Mutating a minibinder against a guanylate kinase

The target was guanylate kinase from Ecytonucleospora hepatopenaei, an enzyme that phosphorylates GMP to GDP. The site lay toward its C-terminal end, on a surface formed by helices, strands and a loop.

Target sequence: MEIKEEIKENGKKEEKDTNETKSTQRALAFFGCSCSGKTTIIKHILSKYREFVFSVSYTTRKMREGEKHGIDYFFVSKKEFEEKIKEGFFVEYTFFNENYYGTPKNQGDPRHIVIYDCDKKGIECFSSKLKNIKFVYVHAGEDEILDRLKQRKNITEEEINARKKTMKESMEFAKNFKFDFIVETSKSINLTLNEVDFIISTYFL

Starting minibinder, 81 residues: DEREAAAFRRLSRRDKEEYLAIKAAIGQLYLRADDSPASRRRYQELFRELRAAAESGKSVPLRSLRAEVERELERARRRRR

This is the structural model for those sequences.
Amino acid sequence: MEIKEEIKENGKKEEKDTNETKSTQRALAFFGCSCSGKTTIIKHILSKYREFVFSVSYTTRKMREGEKHGIDYFFVSKKEFEEKIKEGFFVEYTFFNENYYGTPKNQGDPRHIVIYDCDKKGIECFSSKLKNIKFVYVHAGEDEILDRLKQRKNITEEEINARKKTMKESMEFAKNFKFDFIVETSKSINLTLNEVDFIISTYFL
Amino acid sequence: DEREAAAFRRLSRRDKEEYLAIKAAIGQLYLRADDSPASRRRYQELFRELRAAAESGKSVPLRSLRAEVERELERARRRRR
Repeated sequence: MEIKEEIKENGKKEEKDTNETKSTQRALAFFGCSCSGKTTIIKHILSKYREFVFSVSYTTRKMREGEKHGIDYFFVSKKEFEEKIKEGFFVEYTFFNENYYGTPKNQGDPRHIVIYDCDKKGIECFSSKLKNIKFVYVHAGEDEILDRLKQRKNITEEEINARKKTMKESMEFAKNFKFDFIVETSKSINLTLNEVDFIISTYFL
Repeated sequence: DEREAAAFRRLSRRDKEEYLAIKAAIGQLYLRADDSPASRRRYQELFRELRAAAESGKSVPLRSLRAEVERELERARRRRR
């Protein structure tokens, strides 16, 4: 952690921005469509390895029934959010439906590795702004994902077509972005989780 | 399938790295393939070969498959429209 630095050799006091030390926290960002098995992998890592924490966003909207501060979001005032913008606290933020939403650069204990669940814009943003981050593409074959979807009760053709579109967009992005790891989800979740455990234990622990 | 997971677990550290590199290369081939039945069959065939190589417990089948897949991927990357 870099503490405040005072420069006195030139007869002037100069204050450094403390946010520099917070931008060095290690991170692991996941990309892939929702039916790729990405959520299962993230939950596995969070449950098995205490070195990892999930990124909790900040919002100015009011907490809803059943939501919990520090789990669903950090719920803050607009004033507090805007102060954090000025401090460079967020890797990204947006204004939507009269509320702010923002992703913090760091989460709690700086020794933890932060997991992000990202879309395309998140991957592009994080790759340009964060140093200690690795990117994982979670991939599954189109036929396999569609088979999973068609087994769901009450799935509609519109829902199937929306998932096909999202999958194609994800695949097109993945052609053009260099991920550090690619995890091909198999029909066997146990195989996939063993592969993930090897990646985590070998490259992050 | 627990059998596949067990086969992976038995691999040496070096062979696990080979296995994952092959799997990533197969995924890269899939991203560049057309949507034809032949391409889908090739993708499934490559996974069957990877599974068999891992189940053999021998390093040579993995290294041979990696060379095959990487050469195929290099050809796919050179094909542009």

The site ran from the target's Leu191, Asn194, Glu195 and Phe198, across the strand residues Tyr137, His139, Ile182 and Glu184, to Met171, Ala174 and Lys175. All structures and effects on binding here were computational calls, based on how a structure prediction model judged the interface, and none was measured. Mutations were always in the binder. Each variant was compared with the parent sequence, the best design so far, and its mutations were carried forward only if it did better.

The first variant, A5G, L31Q, Y43E and F47S, was predicted to be severely damaging. No reliable complex emerged. In the parent, Leu31 had rested against the target's Tyr137, Met171, Ala174 and Lys175, while Tyr43 hydrogen-bonded to the target's Glu184 and Phe47 lay against it. Lost nonpolar surface and a new negative charge near Glu184 were plausible causes.

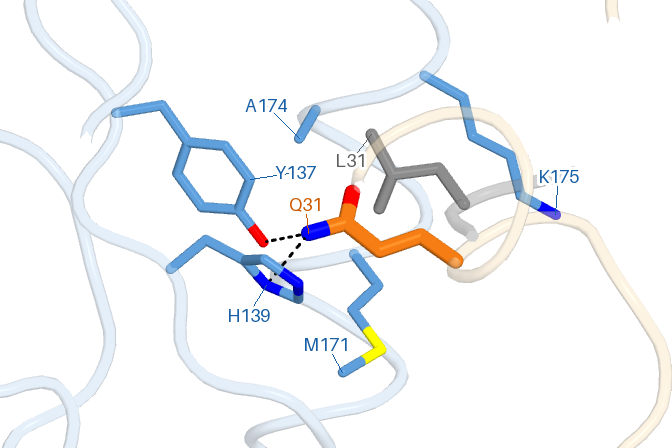
L31Q beside the target's Tyr137, Met171, Ala174 and Lys175, with the old side chain gray, the new one orange and target residues blue. Each close-up shows one of several predicted models, with close polar atoms joined by dashes; a bond that most other predictions lack is treated as absent in the text.

E4A, F8W, K23H and F47W were strongly disfavored by the calculation, which could not place the binder with confidence. Phe8 had covered the target's Leu191, Asn194, Glu195 and Phe198, where tryptophan may have been too large. Histidine, short and mostly neutral, was unlikely to replace the salt bridge from Lys23 to the target's Glu195.

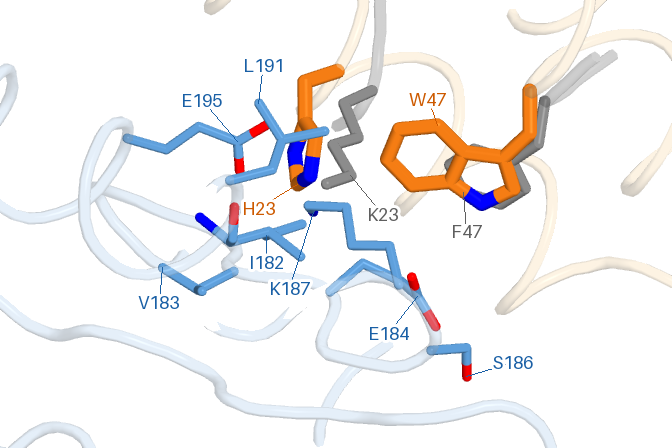
K23H and F47W with the target's Ile182, Glu184, Leu191 and Glu195.

K16M, Q28W and Y30L together gave a much poorer predicted binder, with an uncertain binding mode. The original side chains had met the target at Phe198, at Ile182 and around His139 and Met171, respectively. Which replacement mattered could not be determined.

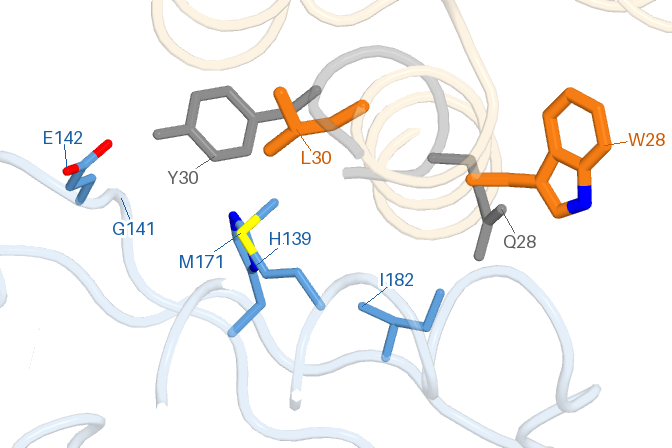
Y30L and Q28W near the target's His139, Glu142, Met171 and Ile182.

E17F, Y19K and F47I were predicted to destabilize the complex greatly. Phe17 lay against the target's Phe198, Thr202 and Tyr203 but gave up the glutamate's hydrogen bond to Tyr203. Lys19 traded tyrosine's packing and hydrogen bond with the target's Glu195 for a salt bridge, and Ile47 fell out of contact. The new interactions apparently did not repay the losses.

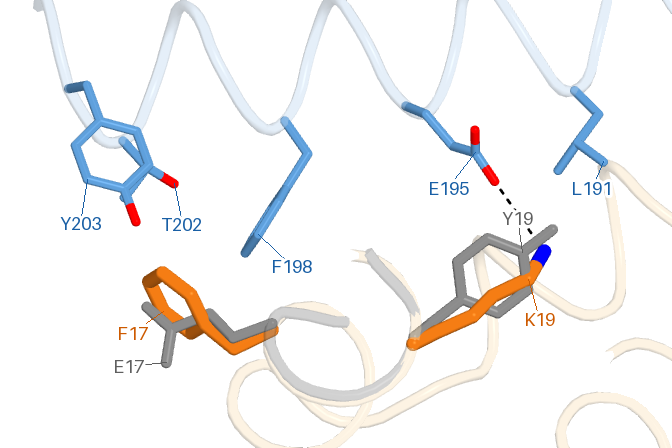
E17F and Y19K with the target's Glu195, Phe198, Thr202 and Tyr203.

The calculation heavily disfavored D1H, Y19K and L20V, and found no dependable arrangement of the chains. Leu20 had sat against the target's Glu195, Phe198 and Ile199, a largely nonpolar spot that the shorter valine may have underfilled.

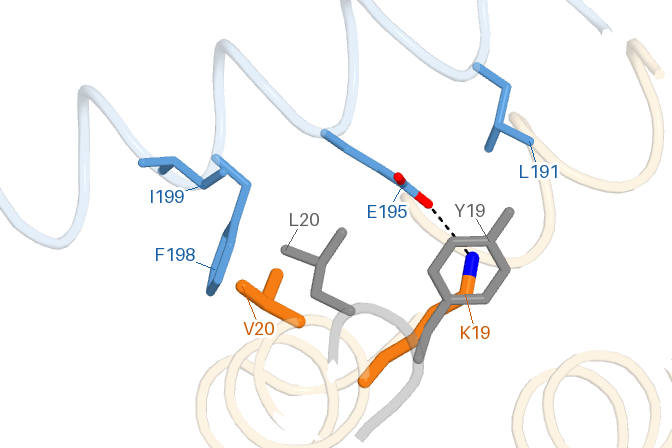
L20V and Y19K near the target's Glu195, Phe198 and Ile199.

A5V, L20E and K23R were predicted to be highly damaging, and the binder's position was unresolved. Glu20 would have put a negative charge beside the target's Glu195 and nonpolar Phe198. Arg23 kept the positive charge, though its broader tip might not have fitted where lysine did.

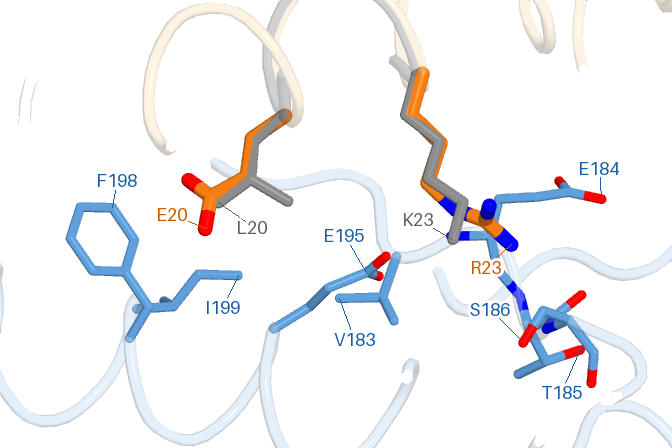
K23R and L20E, overlaid on the parent's pose, with the target's Glu184, Glu195, Phe198 and Ile199.

A far poorer predicted binder came from R9A, K16F, L31Y and D35F. No trustworthy complex was obtained. Alanine could not keep Arg9's hydrogen bond to the target's Asn194, and tyrosine may have crowded the spot Leu31 had occupied. Any relief from removing Asp35, close to the target's like-charged Glu142, went unseen.

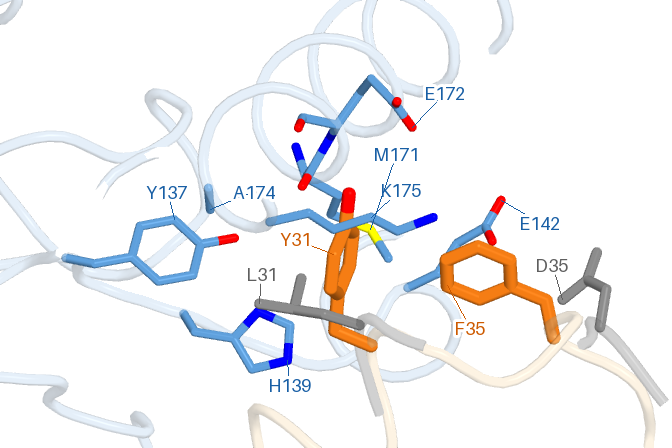
L31Y and D35F, overlaid on the parent's pose, near the target's Tyr137, Glu142, Met171 and Lys175.

R13N, K23A, A24G and Y30L were disfavored by the calculation. Ala23 lost lysine's salt bridge to the target's Glu195 and its hydrogen bond to the Glu184 backbone. Leu30 retained only the target's His139, letting go of Gly141, Glu142 and Met171. These losses seemed likelier causes than Asn13, which still met the target's Phe198.

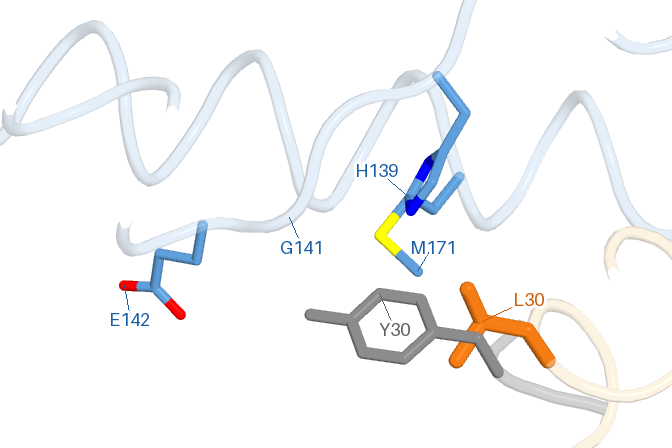
Y30L with the target's His139, Gly141, Glu142 and Met171.

A5L, R9L, A24G and R80N were predicted to be advantageous, and this variant became the parent sequence. Where alanine had touched the target's Asn190 and Leu191, Leu5 lay against Leu191 and Asn194. Leu9 stayed on Asn194 without arginine's hydrogen bond. Gly24 and Asn80 only grazed the target, while the binder's Glu4 and Arg32 gained contact with the target's Leu191 and Lys175, respectively. Fuller nonpolar coverage of the target helix was a reasonable explanation, though no mutation was isolated.

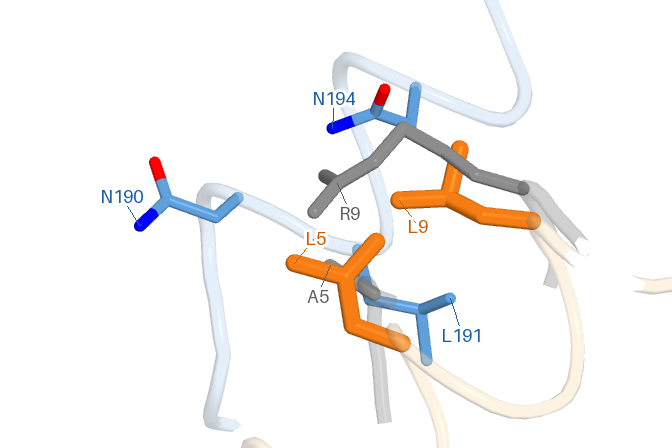
A5L and R9L against the target's Asn190, Leu191 and Asn194.

L9A, Y30F and Q44R were predicted to destabilize the complex severely. Ala9 no longer reached the target's Asn194. Phe30 kept the target's His139 and Met171 but, lacking a hydroxyl, lost the hydrogen bond to the Glu142 backbone. Arg44 made no lasting contact, and a salt bridge from the binder's Arg40 to the target's Asp143 disappeared.

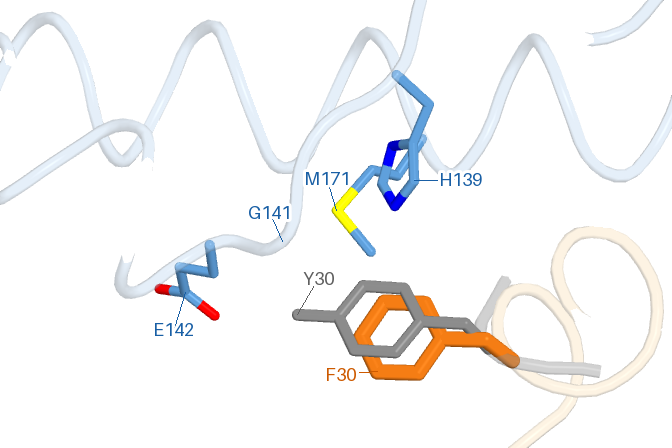
Y30F beside the target's His139, Gly141, Glu142 and Met171.

The combination E4S, L5Y and N80E made a much poorer predicted binder. Ser4 scarcely reached the target's Leu191, and Tyr5 left it for Asn190 while keeping Asn194. Glu80 gained a salt bridge to the target's Lys175, but the binder's Arg40 and Tyr43 lost their polar links. Uncovering Leu191 may have contributed.

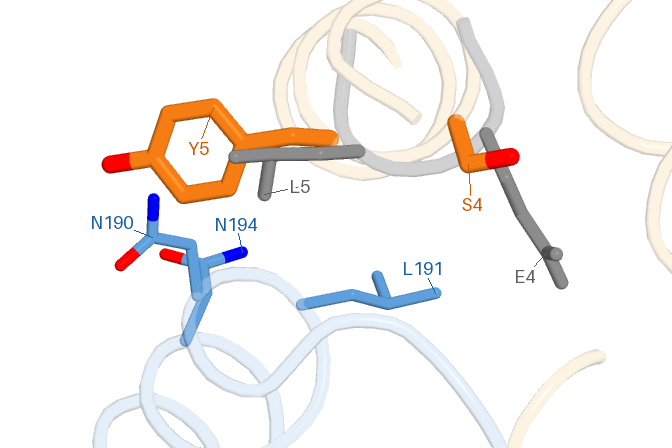
L5Y and E4S with the target's Asn190, Leu191 and Asn194.

E4L, K16Q, E18A and Y43G were strongly disfavored by the calculation. The binder shifted, bringing Leu4 to the target's Phe198 and moving Gln16 from Phe198 to a hydrogen bond with Asn194. Gly43 could not bond to the target's Glu184, and the binder's Phe8 and Leu20 slipped off the target's Leu191 and Ile199, respectively.

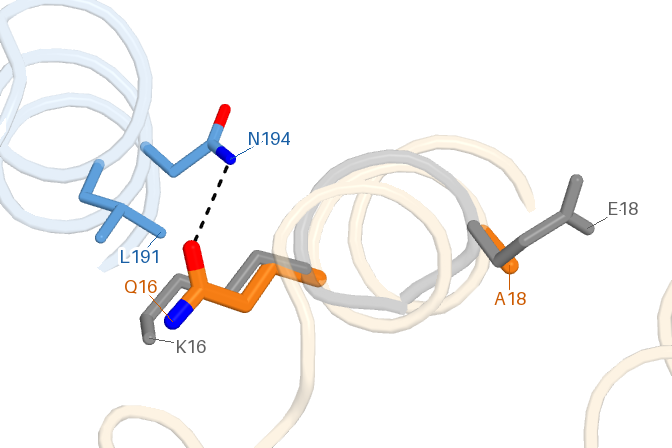
K16Q and E18A, with the parent overlaid on the new pose, and the target's Leu191 and Asn194.

G27Q, L31F and R32Y were predicted to be damaging. Gln27 reached the target's Ile182, which glycine had not, and Phe31 kept leucine's partners. Tyr32 stayed against the target's Lys175 without arginine's hydrogen bond to its backbone, while the binder's Tyr19 and Tyr30 lost some interactions. The contacts did not clearly explain the decline.

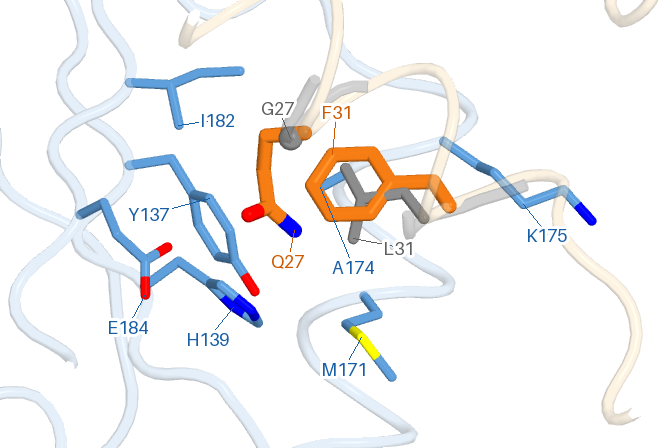
L31F and G27Q among the target's Tyr137, Met171, Ala174, Lys175 and Ile182.

The calculation disfavored K23E, L31E and D35G. The binder adopted a different pose, with Glu23 forming salt bridges to the target's Lys43 and Arg152, and positions 31 and 35 out of contact. Reversing the charge that had faced the target's Glu195, and charging a nonpolar contact, probably made the original site unsuitable.

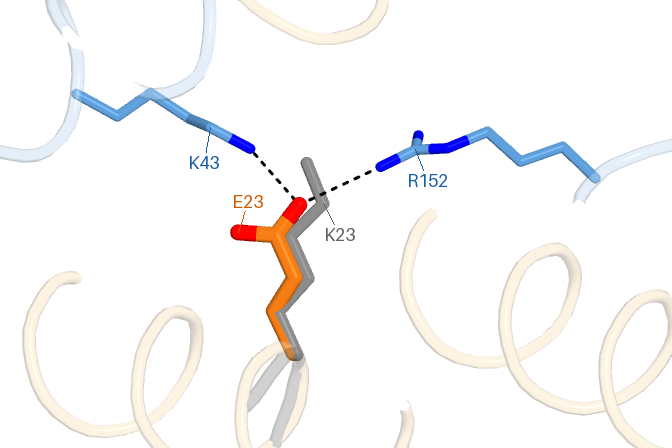
K23E with the target's Lys43 and Arg152, the parent overlaid on the new pose.

D1G, Y30F, L31G and F47R were predicted to be very damaging, and no convincing complex formed. Glycine removed the whole side chain that had lain against the target's Met171 and Ala174, a likely cost, although the other mutations could have shared the blame.

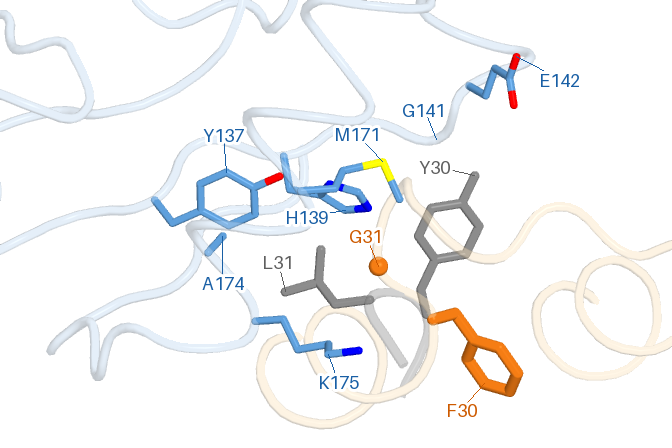
L31G and Y30F, overlaid on the parent's pose, near the target's Tyr137, His139, Met171 and Ala174.

E17R, R32E, F47T and N80Q yielded a poorer predicted binder. Arg17 remained on the target's Phe198 but lost the hydrogen bond to Tyr203. Glu32 only brushed the target's Lys175 despite their opposite charges, and Thr47 and Gln80 made no lasting contact. The interface appeared to have thinned in several places.

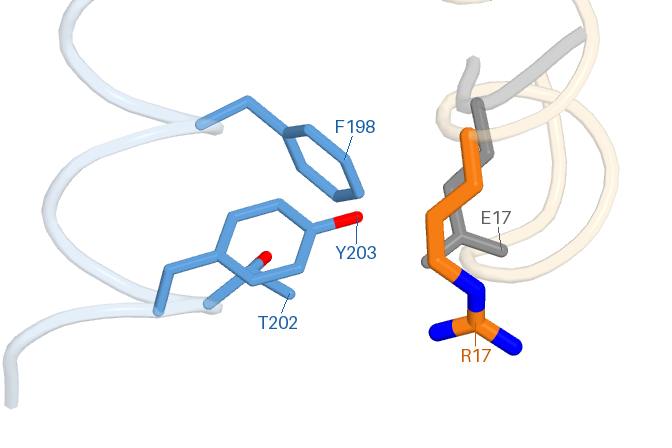
E17R near the target's Phe198, Thr202 and Tyr203.

R13P, G27V and R32Q were predicted to stabilize the complex and were carried forward. Val27 lay against the target's Tyr137, His139, Ile182 and Glu184, where glycine had made no lasting contact. Pro13 largely withdrew from the target's Phe198, and Gln32 stayed on Lys175 without the backbone hydrogen bond. The binder's Tyr30 lost its bond to the target's Glu142, and Leu31 lost the target's Tyr137. A compact nonpolar side chain covering the strands plausibly outweighed these losses, though valine was not tested alone.

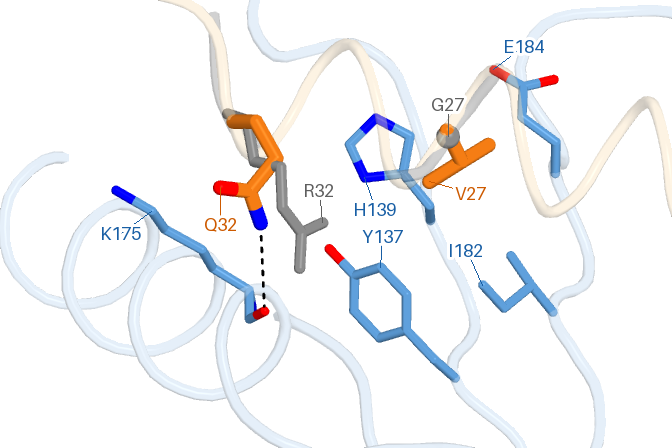
G27V and R32Q with the target's Tyr137, His139, Lys175, Ile182 and Glu184.

That variant was the best overall, carrying A5L, R9L, R13P, A24G, G27V, R32Q and R80N. It was a far better predicted binder than the start, with a confidently modelled interface.

Final sequence: DERELAAFLRLSPRDKEEYLAIKGAIVQLYLQADDSPASRRRYQELFRELRAAAESGKSVPLRSLRAEVERELERARRRNR

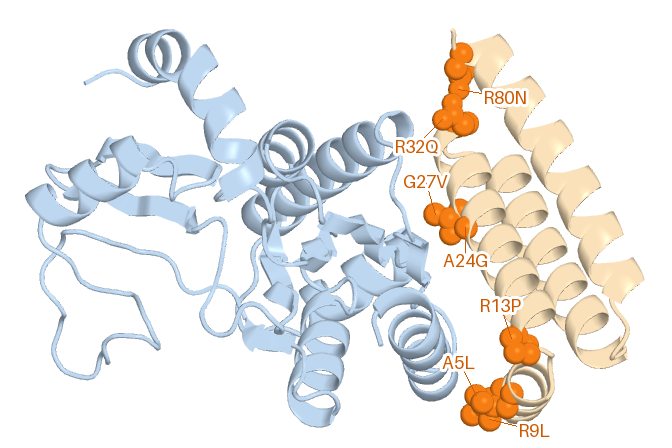
The final complex, with the target pale blue, the binder pale orange and side chains that differ from the start as orange spheres.

With the caveat that mutations always came in groups, the predictions favored broad nonpolar coverage of this target. The binder's Leu5, Phe8, Leu9 and Leu20 covered the target helix from Asn190 to Ile199, compact Val27 covered the strands, and Leu31 met Met171, Ala174 and Lys175. The favored polar partners were Lys23 for the target's Glu195, Glu17 for its Tyr203 and Tyr43 for its Glu184. The binder's Lys16, Tyr30 and Phe47 were also best retained, whereas the hydrogen bonds from positions 9, 30 and 32 appeared dispensable. The predictions argued against acidic residues facing the target's Glu184 or Glu195, against shrinking, enlarging or charging the binder's Leu31, and against giving up established packing for a new salt bridge.